A binder to Immunity protein 51, from a polymorphic toxin system of Actinomycetes, faced a chemically mixed site. Nonpolar side chains lay among acidic and basic ones across helix, strands and loops, so covering the former risked stripping water from the latter without supplying a partner. A 126-residue nanobody was varied against this surface, each step starting from the parent, the best design up to that point. All structures and changes in binding were computed, and none was checked by experiment.

Target sequence: MGDEPLIQRDIGDARAVFMIAPGEVDEASNLDLFLTLADGSRWSATVLTLADLEAIWKRWEVSGECLSGRYFHCPDLLLVREAGIDSICEVLEDILANGGPEGDLVRLDEDGGVG

Starting nanobody: QVQLVESGGGLVQPGGSLRLSCAASGFSFQIRGMNWVRQPPGKGLEWVSGIDPDGSDTTYADSVEGRFTIIRDNDKKMVYLQMTSLKTEDTAVYYCAKDFGGSSPEYLEQMLKYSEGQGTQVTVSS

Residues were numbered sequentially along each chain rather than by an antibody convention, and all substitutions were in the nanobody.

## Step 1: positions 53 and 100

With Pro53→His and Phe100→Asp, predicted binding stayed put. His53 packed against and hydrogen-bonded to target Arg59, which proline had only grazed, while Asp100 gave up the ring's packing on target Met19 and Asp32. The nanobody shifted, bringing its Tyr107 onto target Met19. Gains and losses may have cancelled, and the parent was retained.

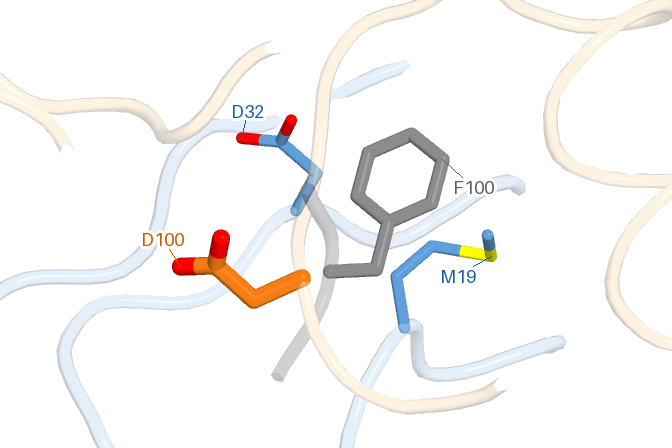
Phe100→Asp beside target Met19 and Asp32, with the old side chain gray, the new one orange and target residues blue. Throughout, dashed lines are the polar contacts of just the one model drawn; the text follows the consensus of the predictions, so the two can differ.

## Step 2: positions 31 and 107

The mutant carrying Ile31→Asp and Tyr107→Ile was predicted to be strongly affinity-reducing. In the parent, Ile31 lay against target Ile56 and Trp60, and Tyr107 against target Leu6. The mutant could not be placed reliably and was discarded. Burying a carboxylate among nonpolar groups was a plausible cause, although either substitution could have contributed.

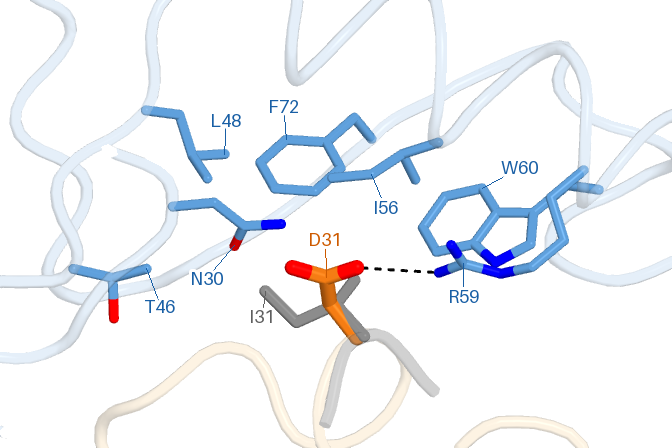
Ile31→Asp, with target Leu48, Ile56, Trp60 and Phe72.

## Step 3: positions 101 and 114

In the variant with Gly101→Asn and Tyr114→Lys, modelled recognition was far poorer than in the parent. Tyrosine had packed on target Met19 and Phe34, whereas lysine brought a positive charge near target Arg42, suggesting repulsion. Asn101 only brushed target residues 19 to 21. The nanobody moved, its Met111 reaching target Met19, and the variant was rejected.

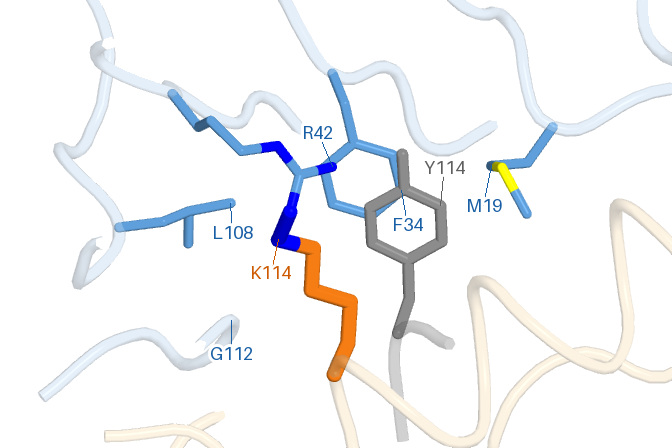
Tyr114→Lys, with target Met19, Phe34 and Arg42.

## Step 4: positions 31 and 114

Predicted binding after Ile31→Tyr and Tyr114→Gln was much weaker. No dependable complex emerged to show what replaced the packing of Ile31 on the target helix or of Tyr114 on target Met19 and Phe34. A phenol ring may have fitted poorly where the compact isoleucine had sat. Neither substitution was kept.

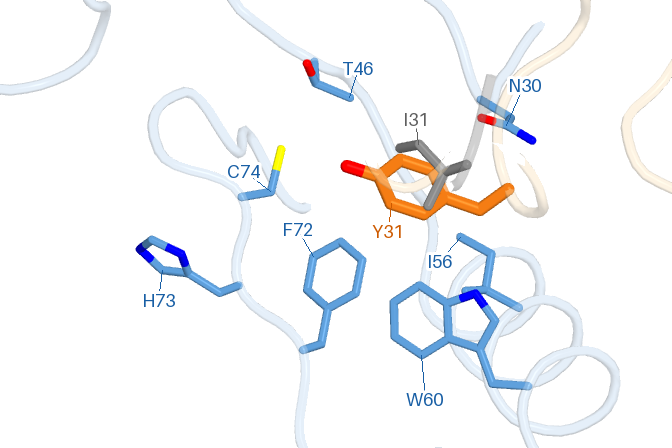
Ile31→Tyr, with target Ile56, Trp60 and Phe72.

## Step 5: positions 28 and 32

Modelled with the target, the variant bearing Ser28→Glu and Arg32→Trp seemed a far weaker binder. Ser28 had rested on target Cys74, while Arg32 had formed a hydrogen bond with target Asn30 and a salt bridge with target Asp32. Tryptophan could not supply that charge, a possible explanation, though the variant's position remained uncertain. The parent stood.

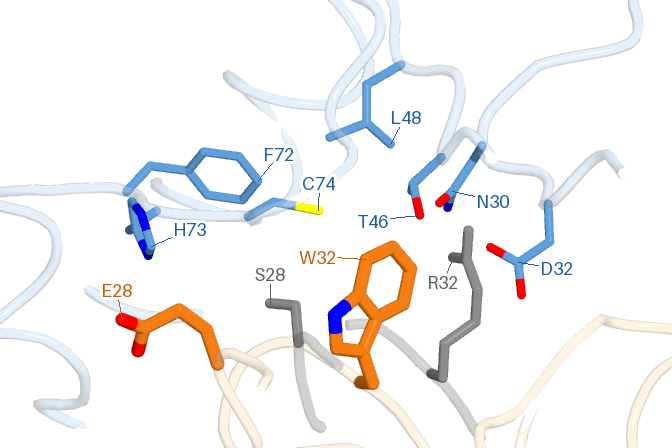
Arg32→Trp and Ser28→Glu, with target Asn30, Asp32 and Cys74.

## Step 6: positions 31 and 53

When Ile31→Glu and Pro53→Asp were introduced, computed binding weakened. Glu31 still packed on target Ile56, and now made a salt bridge with target Arg59 and a hydrogen bond with target Trp60. Asp53, like proline, scarcely reached that arginine. Despite further new contacts with target Ala21 and Asp109, the pair was dropped. The polar bonds perhaps failed to repay the cost of dehydrating glutamate.

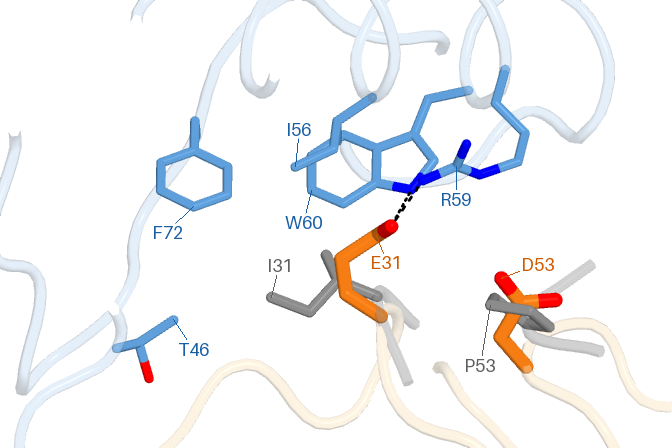
Ile31→Glu and Pro53→Asp, with target Ile56, Arg59 and Trp60.

## Step 7: positions 28 and 100

With Ser28→Ile and Phe100→Trp, predicted binding held level. Residue 28 exchanged target Cys74 for target Trp60 and Phe72, while residue 100 kept target Met19 but lost target Asp32. The larger side chains brought no evident net benefit, even with added packing elsewhere on target Pro5 and Pro22, and were not adopted.

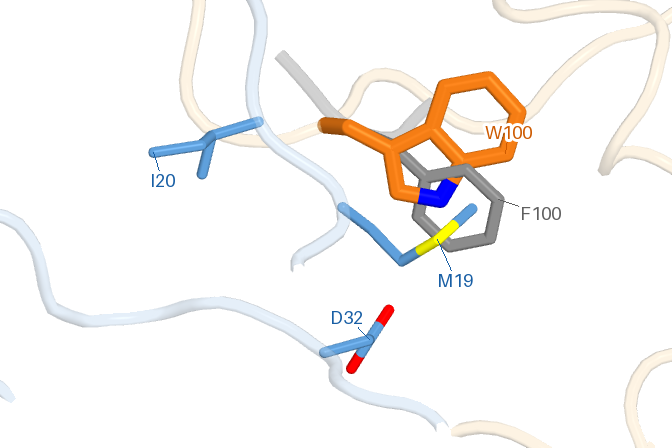
Phe100→Trp, with target Met19, Ile20 and Asp32.

## Step 8: positions 100 and 107

The Phe100→Leu, Tyr107→Thr mutant was classed by prediction as affinity-neutral. Leucine packed on target Met19 and Ile20 instead of Met19 and Asp32, and its backbone hydrogen-bonded to that of target Ala21. Threonine lost tyrosine's hold on target Leu6 and merely skimmed target Asp3 and Glu4. Neither aromatic ring appeared indispensable, but the parent remained.

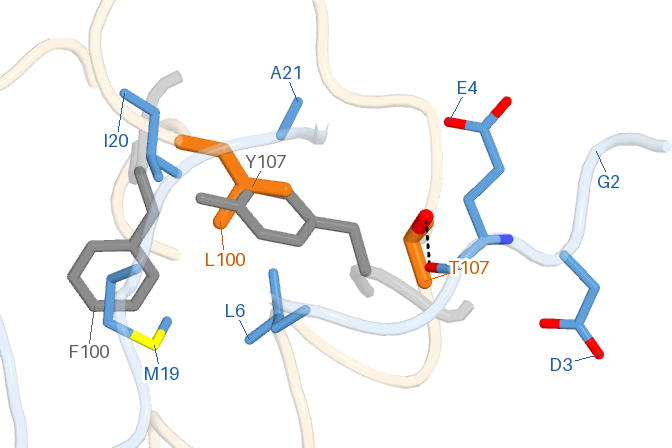
Phe100→Leu and Tyr107→Thr, with target Leu6, Met19, Ile20 and Ala21.

## Step 9: positions 26 and 54

In the variant with Gly26→Lys and Asp54→Tyr, predicted recognition improved over the parent. Aspartate had packed only on target Arg59, whereas tyrosine extended across target Arg59, Trp60 and Ser63. Lys26 made marginal contacts where glycine had made no lasting ones, and nanobody Gln3, Ile31 and Lys98 gained packing on target Leu108, Leu48 and Asp32, respectively. Broader coverage may have helped, although neither substitution was tested alone. Both entered the new parent.

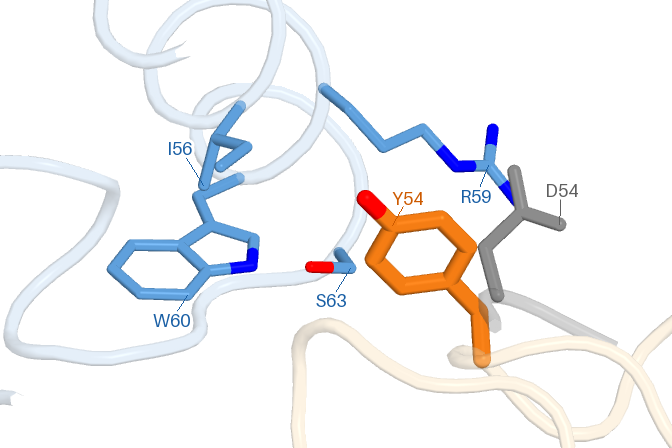
Asp54→Tyr, with target Arg59, Trp60 and Ser63.

## Step 10: positions 31 and 101

Binding after Ile31→Leu and Gly101→Trp was computed to be weaker. Leucine kept target Ile56 and reached Phe72 but lost Leu48 and Trp60. Trp101 covered target residues 19 to 21, which glycine had hardly engaged, while neighbouring Phe100 lost target Met19 and Asp32. Altered branching at position 31 or competition between adjacent rings could have been responsible. The pair was set aside.

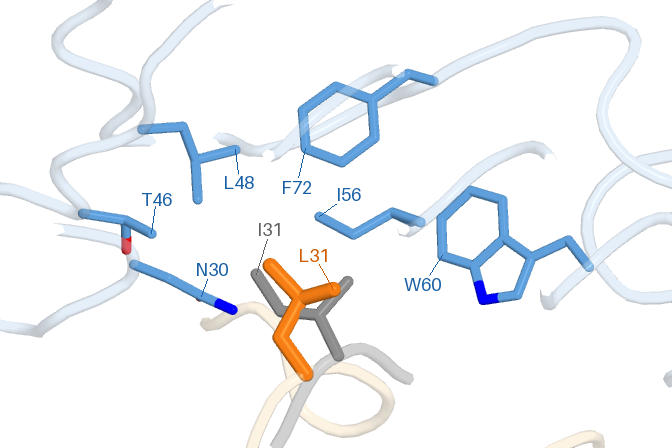
Ile31→Leu, with target Leu48, Ile56, Trp60 and Phe72.

## Step 11: positions 32 and 54

The modelled Arg32→Lys, Tyr54→Pro variant appeared to be a weaker binder. Lysine preserved the salt bridge to target Asp32 but traded arginine's hydrogen bonds with target Asn30 and the Leu31 backbone for bonding to target Thr46. Proline retained none of tyrosine's packing on the target helix. Either loss might have mattered, and the parent was kept.

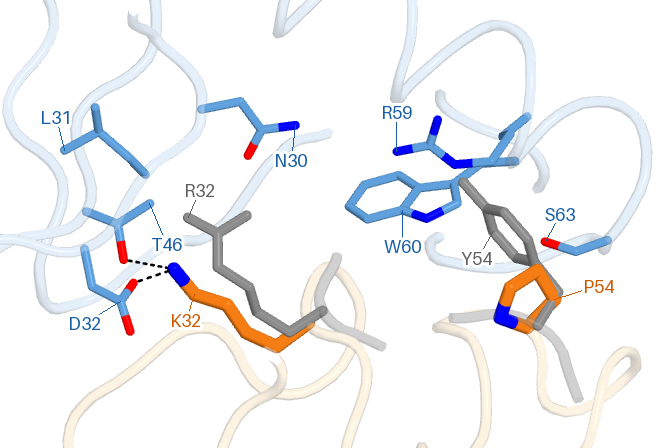
Arg32→Lys and Tyr54→Pro, with target Asn30, Asp32, Thr46, Arg59 and Trp60.

## Step 12: positions 31 and 100

When Ile31→Arg and Phe100→Trp were introduced, predicted binding was greatly weakened. The variant had no trustworthy placement and was abandoned. Because Trp100 had been tolerated in step 7, suspicion fell mainly on the long, charged arginine, which replaced a side chain nestled among target Leu48, Ile56 and Trp60.

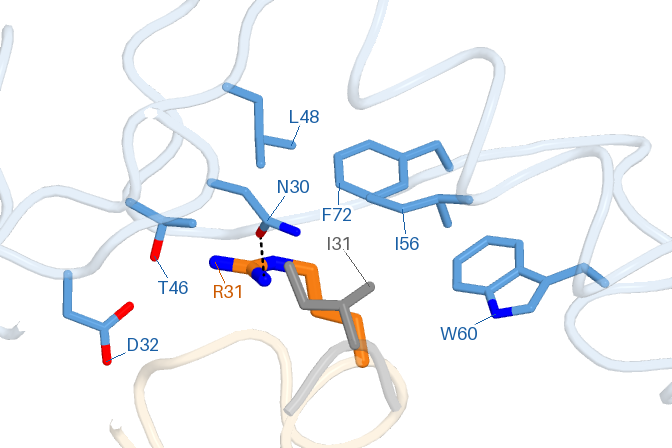
Ile31→Arg, with target Leu48, Ile56 and Trp60.

## Step 13: positions 32 and 114

With Arg32→Lys and Tyr114→Phe, expected binding went down sharply. Phenylalanine matched the parent tyrosine's packing on target Leu6, Val17 and Phe34. Lysine again kept target Asp32 and gained Thr46 while losing Asn30 and Leu31. This suggested that arginine's branched hydrogen-bonding group mattered beyond its charge, although the contacts did not explain why the decline exceeded that in step 11. Both substitutions were rejected.

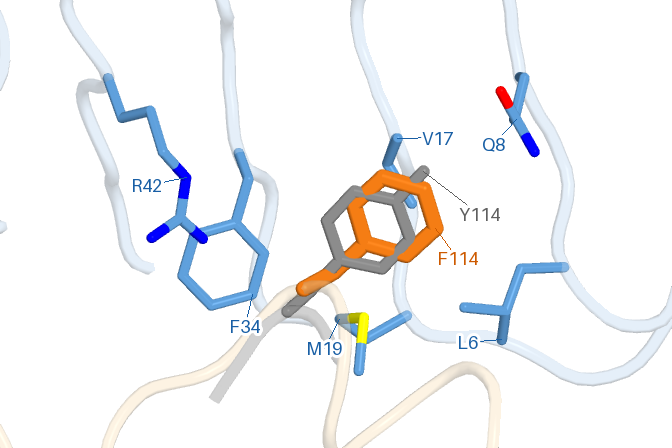
Tyr114→Phe, with target Leu6, Val17 and Phe34.

## Step 14: positions 28 and 54

The mutant combining Ser28→Phe and Tyr54→Asp was predicted to be affinity-reducing. Phe28 added target Trp60 and Phe72 to serine's contact with Cys74, while Asp54 retreated to target Arg59 alone. Nanobody Ile31 also lost target Trp60, so the new ring may have competed with existing packing. Its effect could not be separated from the reversion, and neither was retained.

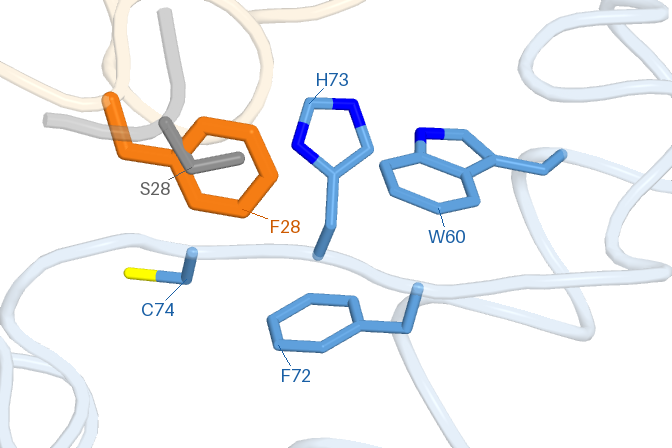
Ser28→Phe, with target Trp60, Phe72 and Cys74.

## Step 15: positions 28 and 31

In the Ser28→Thr, Ile31→Gln variant, computed recognition was much poorer than in the parent. Thr28 spread from target Cys74 onto Trp60 and Phe72, but Gln31 held only target Ile56, losing Leu48 and Trp60. Even an uncharged polar group seemed a poor replacement for isoleucine on this nonpolar patch. The parent was unchanged.

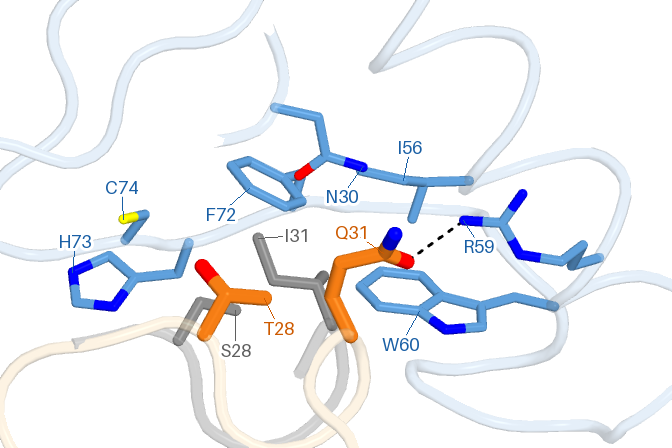
Ile31→Gln and Ser28→Thr, with target Ile56, Trp60, Phe72 and Cys74.

## Step 16: positions 26 and 107

Predicted binding after Lys26→Gly and Tyr107→Phe was about the same. Either residue at position 26 only grazed target Pro75 and Asp76, and Phe107 kept target Leu6 while exchanging Pro5 for Ile20. This hinted, without proving it, that lysine had contributed little in step 9. The parent was carried forward with Lys26 and Tyr107.

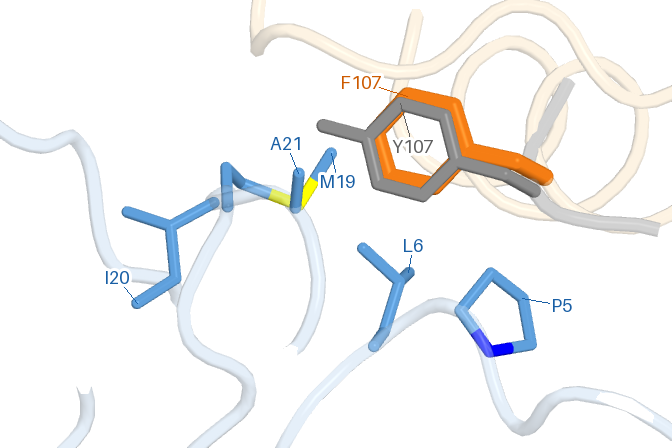
Tyr107→Phe, with target Pro5, Leu6 and Ile20.

## Step 17: positions 54 and 114

Modelled in complex, the variant with Tyr54→Ser and Tyr114→Ser seemed a stronger binder. Ser54 gave up the helix packing and barely reached target Arg59, while Ser114 kept target Phe34 but lost Leu6 and Val17. These local losses did not explain the improvement. The nanobody had shifted, however: its Gln1 now packed on target Leu108 and Asp109 and hydrogen-bonded to the latter's backbone, while its Phe100 left target Met19. Smaller side chains may have allowed a better overall fit. Both substitutions were adopted.

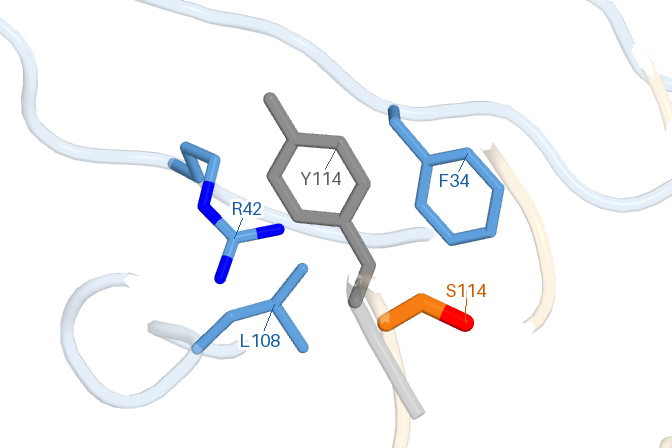
Tyr114→Ser, with the old nanobody laid onto the new pose beside target Phe34, Arg42 and Leu108.

## The resulting interface

The step 17 variant was the best design overall, differing from the start by Gly26→Lys, Asp54→Ser and Tyr114→Ser. It was predicted to bind better than the starting nanobody, and its interface was modelled with moderate confidence.

Final nanobody: QVQLVESGGGLVQPGGSLRLSCAASKFSFQIRGMNWVRQPPGKGLEWVSGIDPSGSDTTYADSVEGRFTIIRDNDKKMVYLQMTSLKTEDTAVYYCAKDFGGSSPEYLEQMLKSSEGQGTQVTVSS

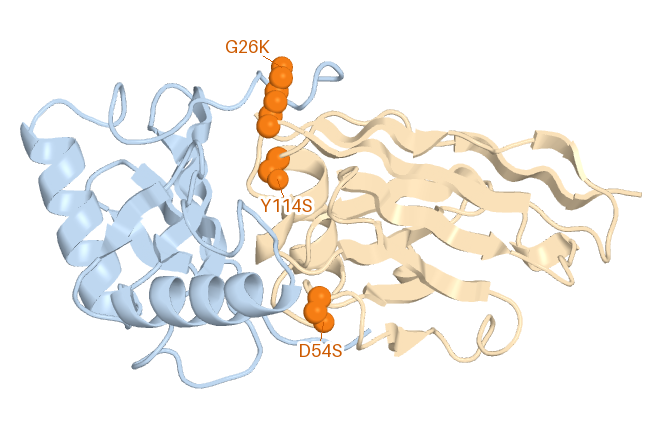
The whole final complex, with the target pale blue, the nanobody pale orange and side chains that differ from the start as orange spheres.

Because substitutions came in pairs, preferences at single positions remained inferences. The predictions most consistently favored isoleucine at nanobody position 31, finally seated among target Leu48, Ile56, Trp60 and Phe72, and arginine at position 32, bonded to target Asn30, Leu31 and Asp32. Around them, nanobody Lys98 paired with target Asp32, nanobody Gln30 and Asn74 engaged target Glu65, and nanobody residues 103 to 111 covered the target's amino-terminal loop, Met19 and Phe34, though most of these were never varied.

Leucine or tryptophan was tolerated at nanobody position 100, and threonine or phenylalanine at 107, while extra bulk at 28 showed no benefit. Every variant that replaced Ile31 or Arg32, even conservatively, fared worse, as did the one placing lysine near target Arg42. The predictions therefore favored avoiding such changes and combining an intact Ile31 and Arg32 with small, neutral serines at both 54 and 114.